# Mutating a nanobody against a Prevotella RelE/ParE family toxin

A phenylalanine on a strand near the target's N terminus offered a binder both an aromatic ring to pack against and a backbone to pair with. The target was a type II toxin-antitoxin system RelE/ParE family toxin from Prevotella, and the binder was a nanobody.

Target sequence: MARLIEFSRRSTGQLQKILTFYDERNGSDNYSRHFLKCLLEDVHRIAQTPTASSPSTRSDVRFFYLMGFTIIFRYNSKRVIVLSIRSSARKPLKIYQIK

Starting nanobody: QVQLQESGGGLVQAGGSLRLSCAASGTIFGILFMGWYRQAPGKERELVAGITSSGLAIYADSVKSRFTISRDNAKNTVYLQMNSLKPEDTAVYYCAALTADLPGVMYWGQGTQVTVSS

The two are predicted to dock like this:
């Protein structure tokens, strides 16, 4: 059974901002189109096999990288929840116990 | 709380065309993305095409230039025009919608079979 895919309030807003910002800045939608395509492909794959992503020290919270962003998600047997889509930076963020 | 209803699948000869439709209904605050995934026997489900509420369309490389996605925002309906069909396009096609609710949720249709004979 495929897991349901959810985006938290935070990640939904981050996604909308990413899609809007690059369209306006570049005068074209090529970056936004590519990012959205890859994001949806990766999240769907992760919903089937979450452990194919980078582990954290918490068994149910993982992440992967896409086009300079870090996509942080949580999962269980029924769903994958994208928690955050943030610019990848040198300062690591503790993602344990995100509530 | 969103239901997706697909239609338009069937059997077609290689080189032919089909048009898929998917209508979303139920309690909807907004839909960020609607589109199509497909799954062939023994393969993982893959993204085919999709379109955002603002009209941003995406396509898998394997269907680019042959398939066209369009959207009727007033009816929360998307259409997938599939031209120049190949046997490799044979799959169950699933409509998908990502809502802009809190939280956003990806909903799936029940699937419609597309079979392309050579």
């Amino acid at each position: 059974m495929a897991r349901l895919i959810e985006f938290s309030r935070r990640s939904t807003g981050q996604l909308q901002k990413i899609l809007t910002f690059y369209d306006e800045r570049n005068g074209s939608d090529n970056y936004s189109r590519h990012f959205l395509k890859c994001l949806l492909e990766d999240v769907h794959r992760i919903a089937q096999t979450p452990t194919a992503s980078s582990p954290s020290t918490r068994s149910d919270v993982r992440f992967f990288y896409l086009m300079g962003f870090t996509i942080i998600f949580r999962y269980n047997s029924k769903r994958v929840i994208v928690l955050s889509i943030r610019s990848s930076a040198r300062k690591p963020l503790k993602i344990y116990q995100i509530k | 709380q969103v239901q997706l209803q697909e239609s338009g699948g069937g059997l077609v000869q290689a080189g032919g065309s089909l048009r898929l439709s998917c209508a979303a209904s139920g309690t909807i605050f907004g839909i960020l993305f609607m589109g199509w995934y497909r799954q062939a026997p023994g393969k993982e489900r893959e993204l085919v095409a999709g379109i955002t509420s603002s009209g941003l369309a995406i396509y898998a490389d394997s269907v680019k230039s042959r398939f066209t996605i369009s959207r009727d925002n007033a009816k929360n309906t998307v259409y997938l025009q599939m031209n120049s069909l190949k046997p490799e396009d044979t799959a169950v096609y699933y409509c998908a919608a990502l809502t802009a609710d809190l939280p956003g949720v990806m909903y799936w249709g029940q699937g419609t079979q597309v079979t392309v004979s050579s």

Numbering runs sequentially along each chain, without an antibody scheme. At the start, the nanobody's CDR3 loop formed backbone hydrogen bonds from Gly104 and Met106 to target Phe7 and Ile5, while CDR1, CDR2 and the framework lay against the target's helices. Structures and outcomes were computed rather than measured, with each mutation's effect inferred from a predicted interface.

Round 1. F33I replaced a CDR1 phenylalanine that rested on target Leu40. The variant was predicted to bind more tightly and became the working design. Ile33 kept that contact and also reached target Leu19, suggesting that a branched aliphatic side chain fitted between these leucines better than a flat ring.

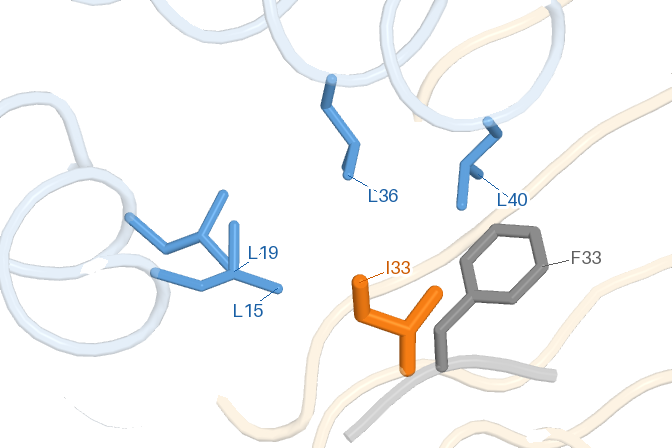
F33I is shown with the old side chain in gray, the new one in orange, and target Leu15, Leu19, Leu36 and Leu40 in blue. These views use one predicted model apiece and draw its polar contacts as dashes; a bond that most other predictions lack is treated as absent in the text.

Round 2. L102G removed a CDR3 side chain that lay against target Arg9 and Thr12. Predicted binding was stronger, and the mutation was kept. Gly102 hardly met either residue, but the backbone of nanobody Gly104 gained a hydrogen bond to Thr12. Glycine's small size and flexibility may have let the loop settle closer.

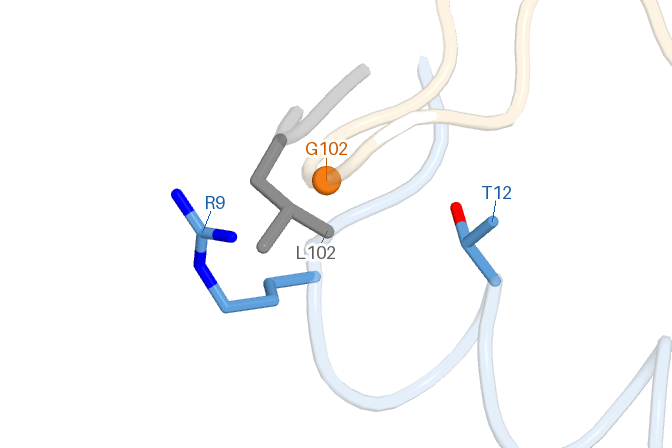
L102G is shown beside target Arg9 and Thr12.

Round 3. P103S changed a CDR3 proline that only grazed target Phe7, Ser8, Arg9 and Thr12. Predicted binding was far weaker, so proline stayed. The variant could not be placed reliably on the target. Because proline restricts its own backbone, its value probably lay in shaping the loop.

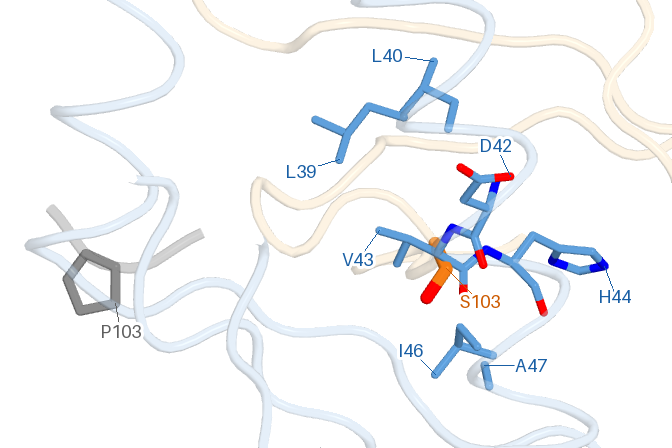
P103S is overlaid on the earlier design's pose, with target residues including Leu40, Val43 and His44.

Round 4. G102T and V105Y altered two lightly engaged CDR3 positions, the first near target Arg9 and Thr12, the second near Ile5 and Glu6. The variant was predicted to bind more weakly and was dropped. Thr102 packed against Arg9 and Tyr105 against Glu6, but nanobody Gly104 lost its bond to Thr12. That loss may have outweighed the added packing, although neither mutation was tested alone.

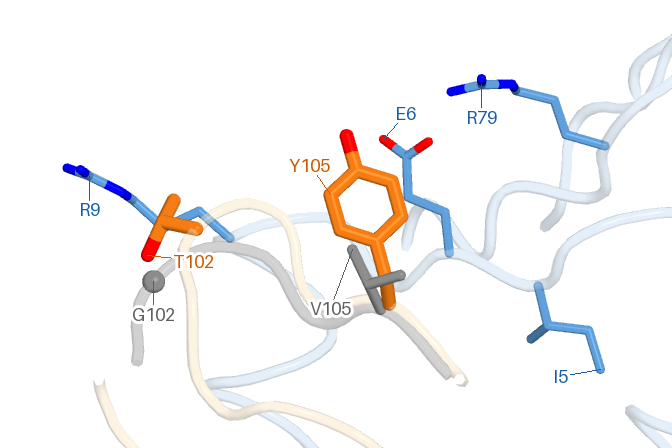
G102T and V105Y appear with target Ile5, Glu6, Arg9 and Arg79.

Round 5. A100S, at a CDR3 alanine that brushed target Thr12 and Gln16, was combined with P103S, at the proline skirting target Phe7 to Arg9 and Thr12. Predicted binding was much weaker, and neither was kept. Ser100 just reached Thr12, and Ser103 just reached Phe7. Nanobody Gly104 lost its bond to Thr12, and framework Trp108 its packing on target His44. Given round 3, losing the proline could have been enough.

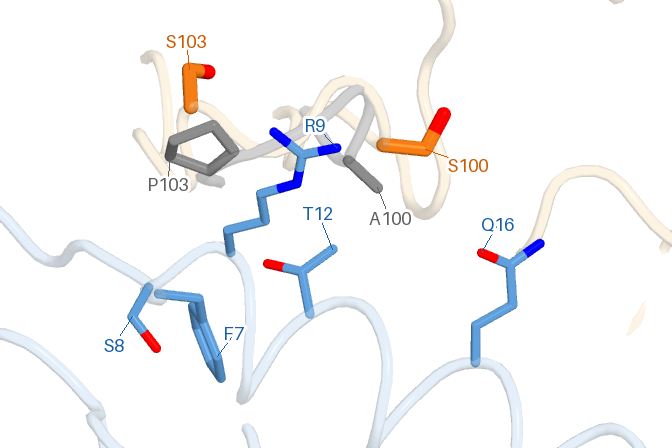
A100S and P103S appear with target Phe7, Ser8, Arg9, Thr12 and Gln16.

Round 6. A100T and G102W enlarged an alanine in faint contact with target Thr12 and Gln16 and a glycine in faint contact with Arg9 and Thr12. The pair was set aside, with weaker predicted binding. Thr100 only grazed Gln16, while Trp102 lay against Arg9, and the bond from nanobody Gly104 to Thr12 vanished again. It had now been absent with leucine, threonine and tryptophan at 102, suggesting that a side chain there disturbed the loop.

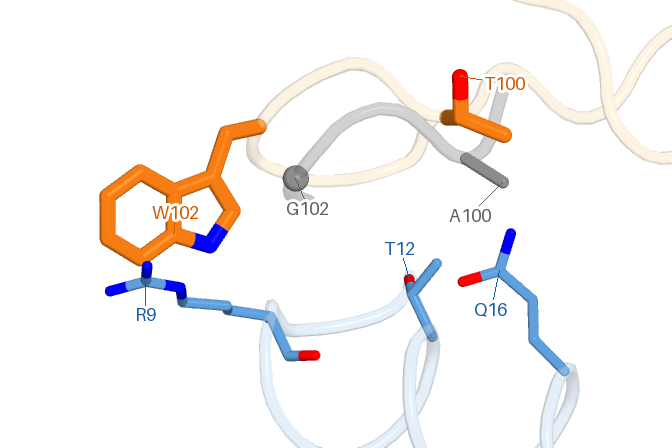
A100T and G102W are shown with target Arg9, Thr12 and Gln16.

Round 7. P103G removed the proline ring that skimmed target Phe7, Ser8, Arg9 and Thr12. This variant was predicted to bind more weakly and was not retained. Gly103 made the same faint contacts, yet its neighbor Gly104 lost the bond to Thr12. Flexibility apparently suited position 102 better than 103.

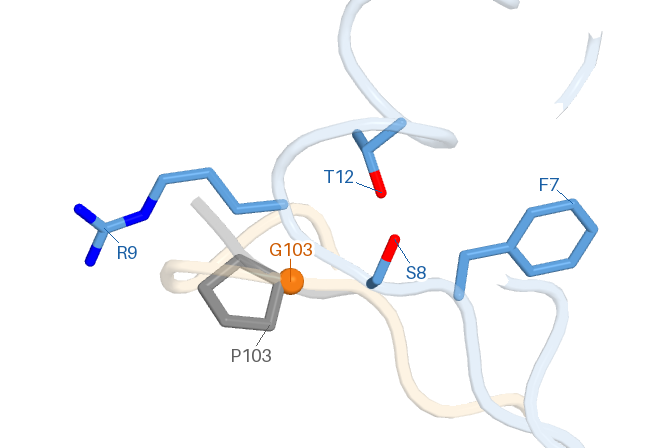
P103G is shown with target Phe7, Ser8, Arg9 and Thr12.

Round 8. L32Y changed a CDR1 leucine packed against target Gln16, and M106F changed the methionine that packed and paired with target Ile5. Predicted binding was stronger, and both entered the working design. The old contacts survived, while Tyr32 added target Leu15 and Phe106 added target Leu40. Either ring, or both, may have helped by covering more hydrophobic surface.

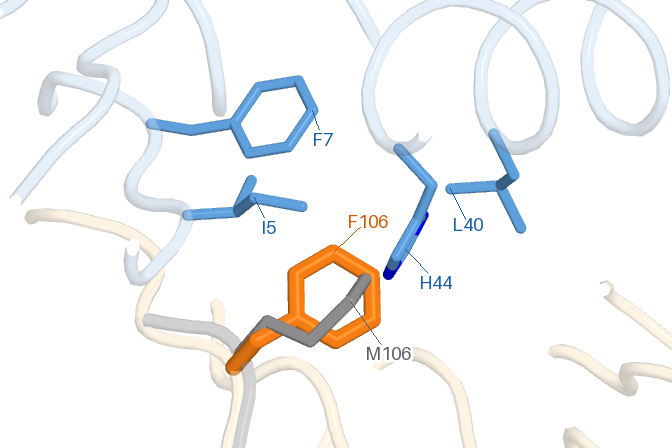
M106F is shown among target Ile5, Phe7, Leu40 and His44.

Round 9. G104S added a side chain to the glycine whose backbone bonded to target Phe7 and Thr12. Predicted binding was essentially unchanged, so glycine remained. Ser104 still paired with Phe7, and it both hydrogen-bonded to and packed against Thr12. Nanobody Val105 gained packing on target Glu6 while Pro103 lost the packing it had by then made on target Arg9, so gains and losses may have cancelled.

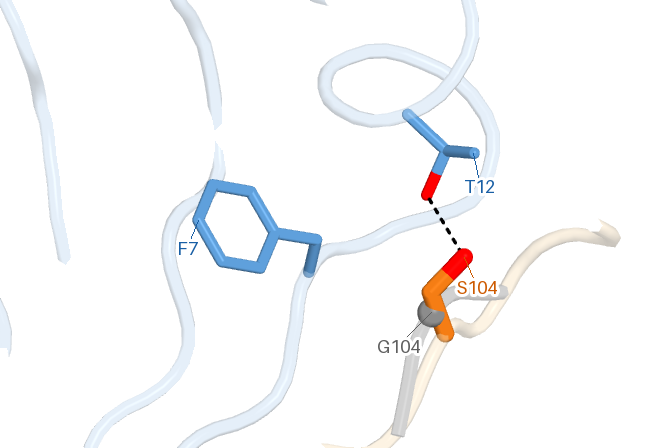
G104S appears beside target Phe7 and Thr12.

Round 10. I58E put a charge in place of a CDR2 isoleucine seated on target Arg33, Leu36 and Lys37, and V105T changed the valine that brushed target Ile5 and Glu6. Predicted binding was far weaker, and both were discarded. No dependable pose emerged. Glutamate might seem a match for arginine and lysine, but their long carbon stems and Leu36 probably favored a hydrophobic partner. V105T could also have been responsible.

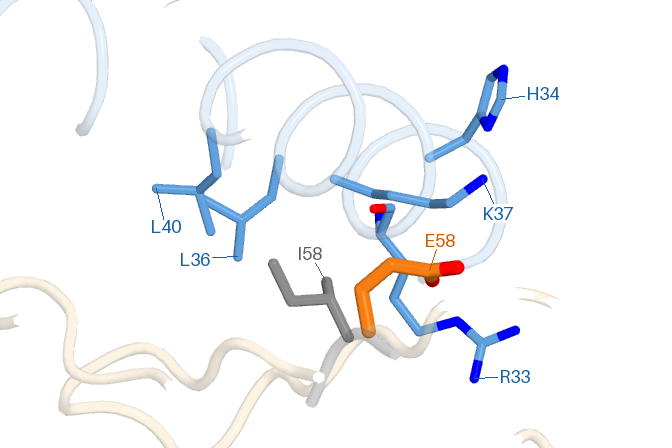
I58E is shown with target Arg33, His34, Leu36, Lys37 and Leu40.

Round 11. P103M put a long, flexible side chain in place of the proline, which now rested on target Arg9. The variant was predicted to bind much more weakly and was rejected. Its position on the target was uncertain. Methionine had fared poorly like serine and glycine, again pointing to a need for proline's backbone constraint.

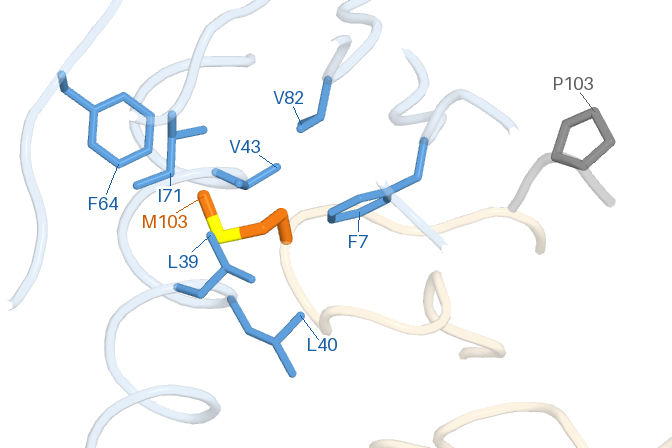
P103M is overlaid on the earlier design's pose, with target residues including Phe7, Leu40 and Val43.

Round 12. A100S and V105T introduced hydroxyl groups where alanine grazed target Thr12 and Gln16 and valine grazed target Ile5 and Glu6. Predicted binding was far weaker, leaving the working design as it was. The new residues made the same slight contacts, so these did not explain the result.

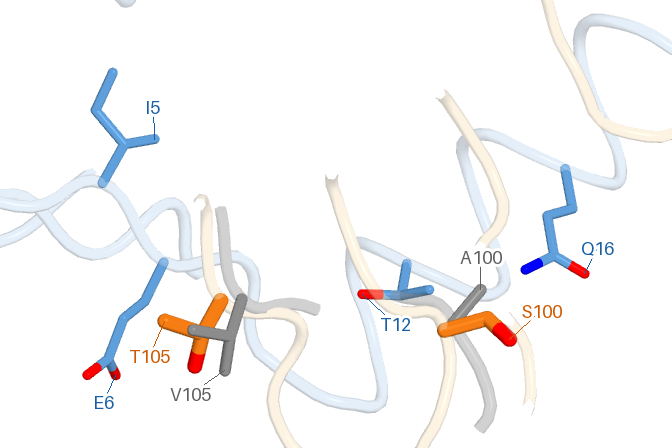
A100S and V105T appear with target Ile5, Glu6, Thr12 and Gln16.

Round 13. Y59F removed the hydroxyl from a CDR2 tyrosine that scarcely reached target Lys37. Predicted binding stayed about the same, and tyrosine was retained. Phe59 was equally peripheral, suggesting that the hydroxyl contributed little.

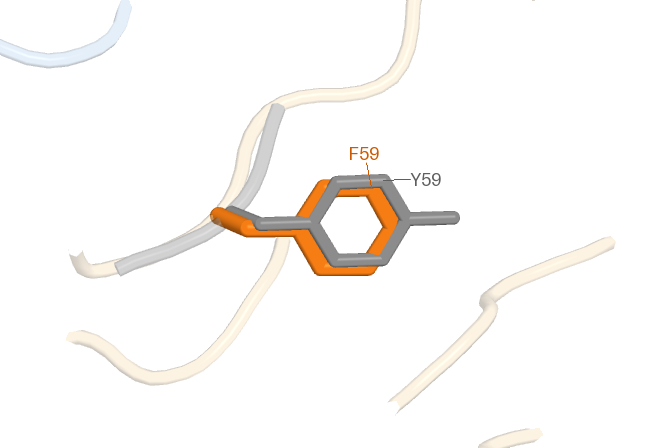
Y59F is shown with no target residue near enough to draw.

Round 14. L56Y replaced a CDR2 leucine nestled against target Asp29, Ser32 and Arg33. The variant was predicted to bind more weakly, so leucine stayed. Tyr56 kept those contacts, packed against and hydrogen-bonded to target Asp23, and bonded to the backbones of Asp29 and Arg33. However, nanobody Tyr32 lost its packing on target Leu15. The larger ring may have gained its local bonds at the expense of fit elsewhere.

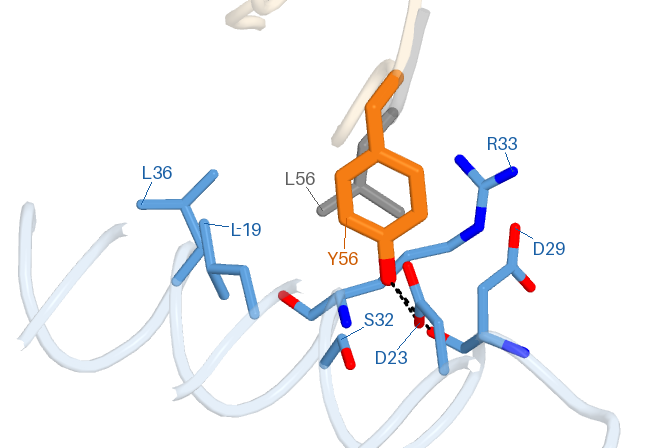
L56Y is shown with target residues including Asp23, Asp29, Ser32 and Arg33.

Round 15. Y32H changed the tyrosine lying on target Leu15 and Gln16, and L98N changed the CDR3 leucine lying on target Phe7. Predicted binding was much weaker, and neither was carried forward. The complex had no reliable arrangement. Both substitutions put more polar groups against hydrophobic residues, a plausible cost that could not be divided between them.

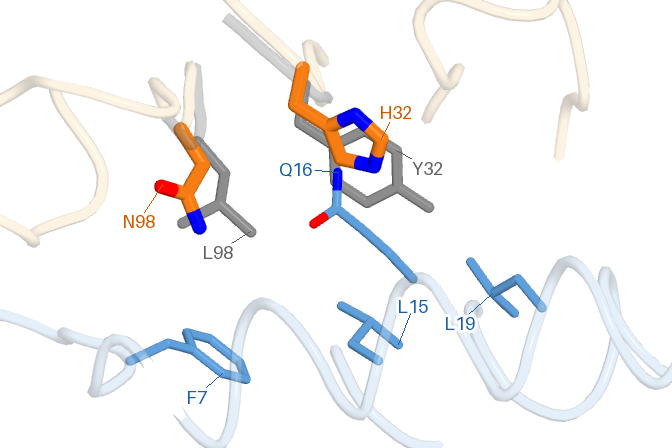
Y32H and L98N are overlaid on the earlier design's pose, with target Phe7, Leu15, Gln16 and Leu19.

Round 16. L56I moved the branch point of the leucine that contacted target Asp29, Ser32 and Arg33. Predicted binding was weaker, and leucine again remained. Ile56 packed against target Asp23 and Arg33 but left Asp29 and Ser32. Since the two side chains are isomers, shape probably made the difference.

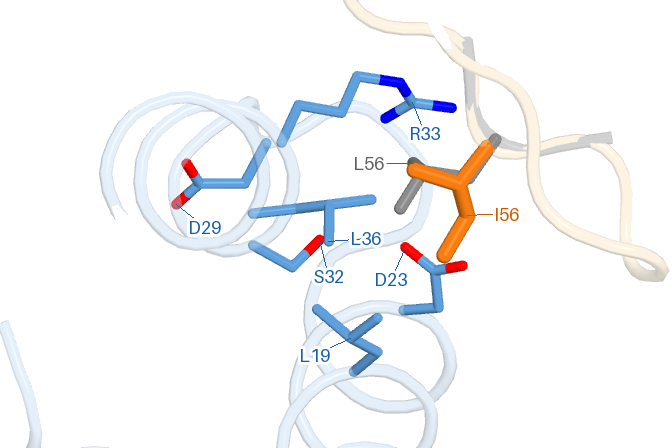
L56I appears with target residues including Asp23, Asp29, Ser32 and Arg33.

Round 17. V105I lengthened the valine that brushed target Ile5 and Glu6, and F106Y added a hydroxyl to the phenylalanine that paired with Ile5 and packed against it and target Leu40. The variant was predicted to bind more tightly and became the working design. Ile105 packed against Glu6, and Tyr106 against Ile5 and target His44. The backbone bond to Ile5, the Leu40 contact and the packing of nanobody Pro103 on target Arg9 were lost. The new packing may have outweighed these losses, but neither mutation could be credited alone.

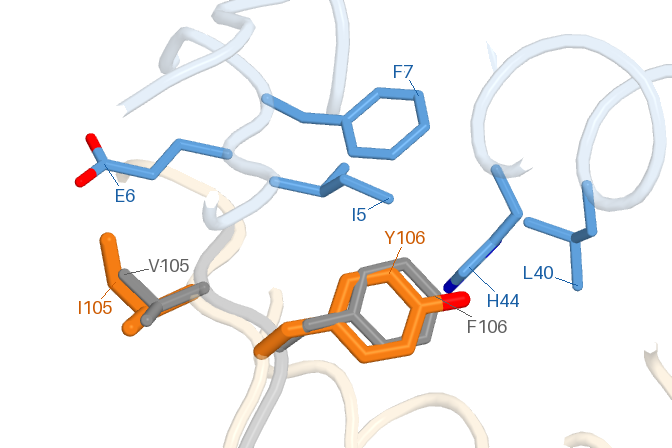
V105I and F106Y are shown with target Ile5, Glu6, Phe7, Leu40 and His44.

The design from round 17 was the best overall, carrying L32Y, F33I, L102G, V105I and M106Y relative to the start. It was predicted to bind far more tightly than the starting nanobody, with moderate confidence in the modelled interface.

Final nanobody: QVQLQESGGGLVQAGGSLRLSCAASGTIFGIYIMGWYRQAPGKERELVAGITSSGLAIYADSVKSRFTISRDNAKNTVYLQMNSLKPEDTAVYYCAALTADGPGIYYWGQGTQVTVSS

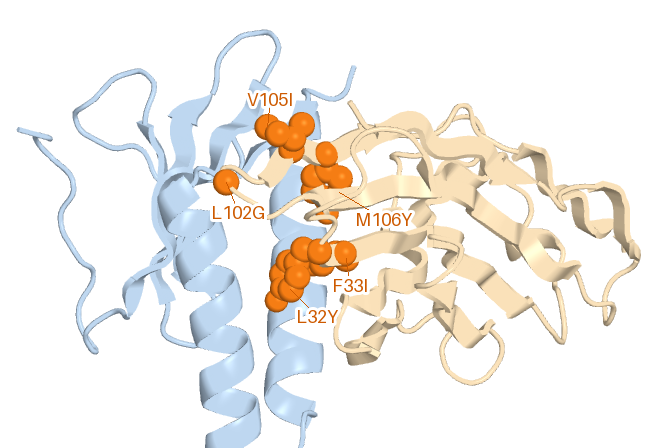
The final complex shows the target in pale blue and the nanobody in pale orange, with side chains that differ from the start as orange spheres.

The predictions favored a CDR3 shaped to follow the target's N-terminal strand, with Leu98 against target Phe7 and the backbone of Gly104 bonded to Phe7 and Thr12. Glycine at 102 and proline at 103 appeared to support that shape, and serine was tolerated at 104. The best design followed these with an aliphatic Ile105 on target Glu6 and an aromatic Tyr106 on target Ile5 and His44.

Against the helices, the predictions favored well-fitted, largely hydrophobic side chains. In the final model, nanobody Tyr32 lay on target Gln16 and Leu19, Ile33 on Leu36, Leu56 on Asp29, Ser32 and Arg33, and Ile58 on Arg33, Leu36 and Lys37. The framework, never mutated, set Tyr37 and Trp108 against target His44, Glu44 and Arg45 against Gln48, and Leu47 against Lys37 and Glu41, while its Asp61 formed a salt bridge with target Lys37.

The predictions disfavored replacing nanobody Pro103 or exchanging Leu56 for tyrosine or isoleucine. On the less direct evidence of paired mutations, they also disfavored threonine or tryptophan at 102, histidine at 32, and polar substitutions at 58, 98, 100 and 105. Extra contacts did not reliably strengthen predicted binding, particularly when they came with the loss of the hydrogen bond to target Thr12.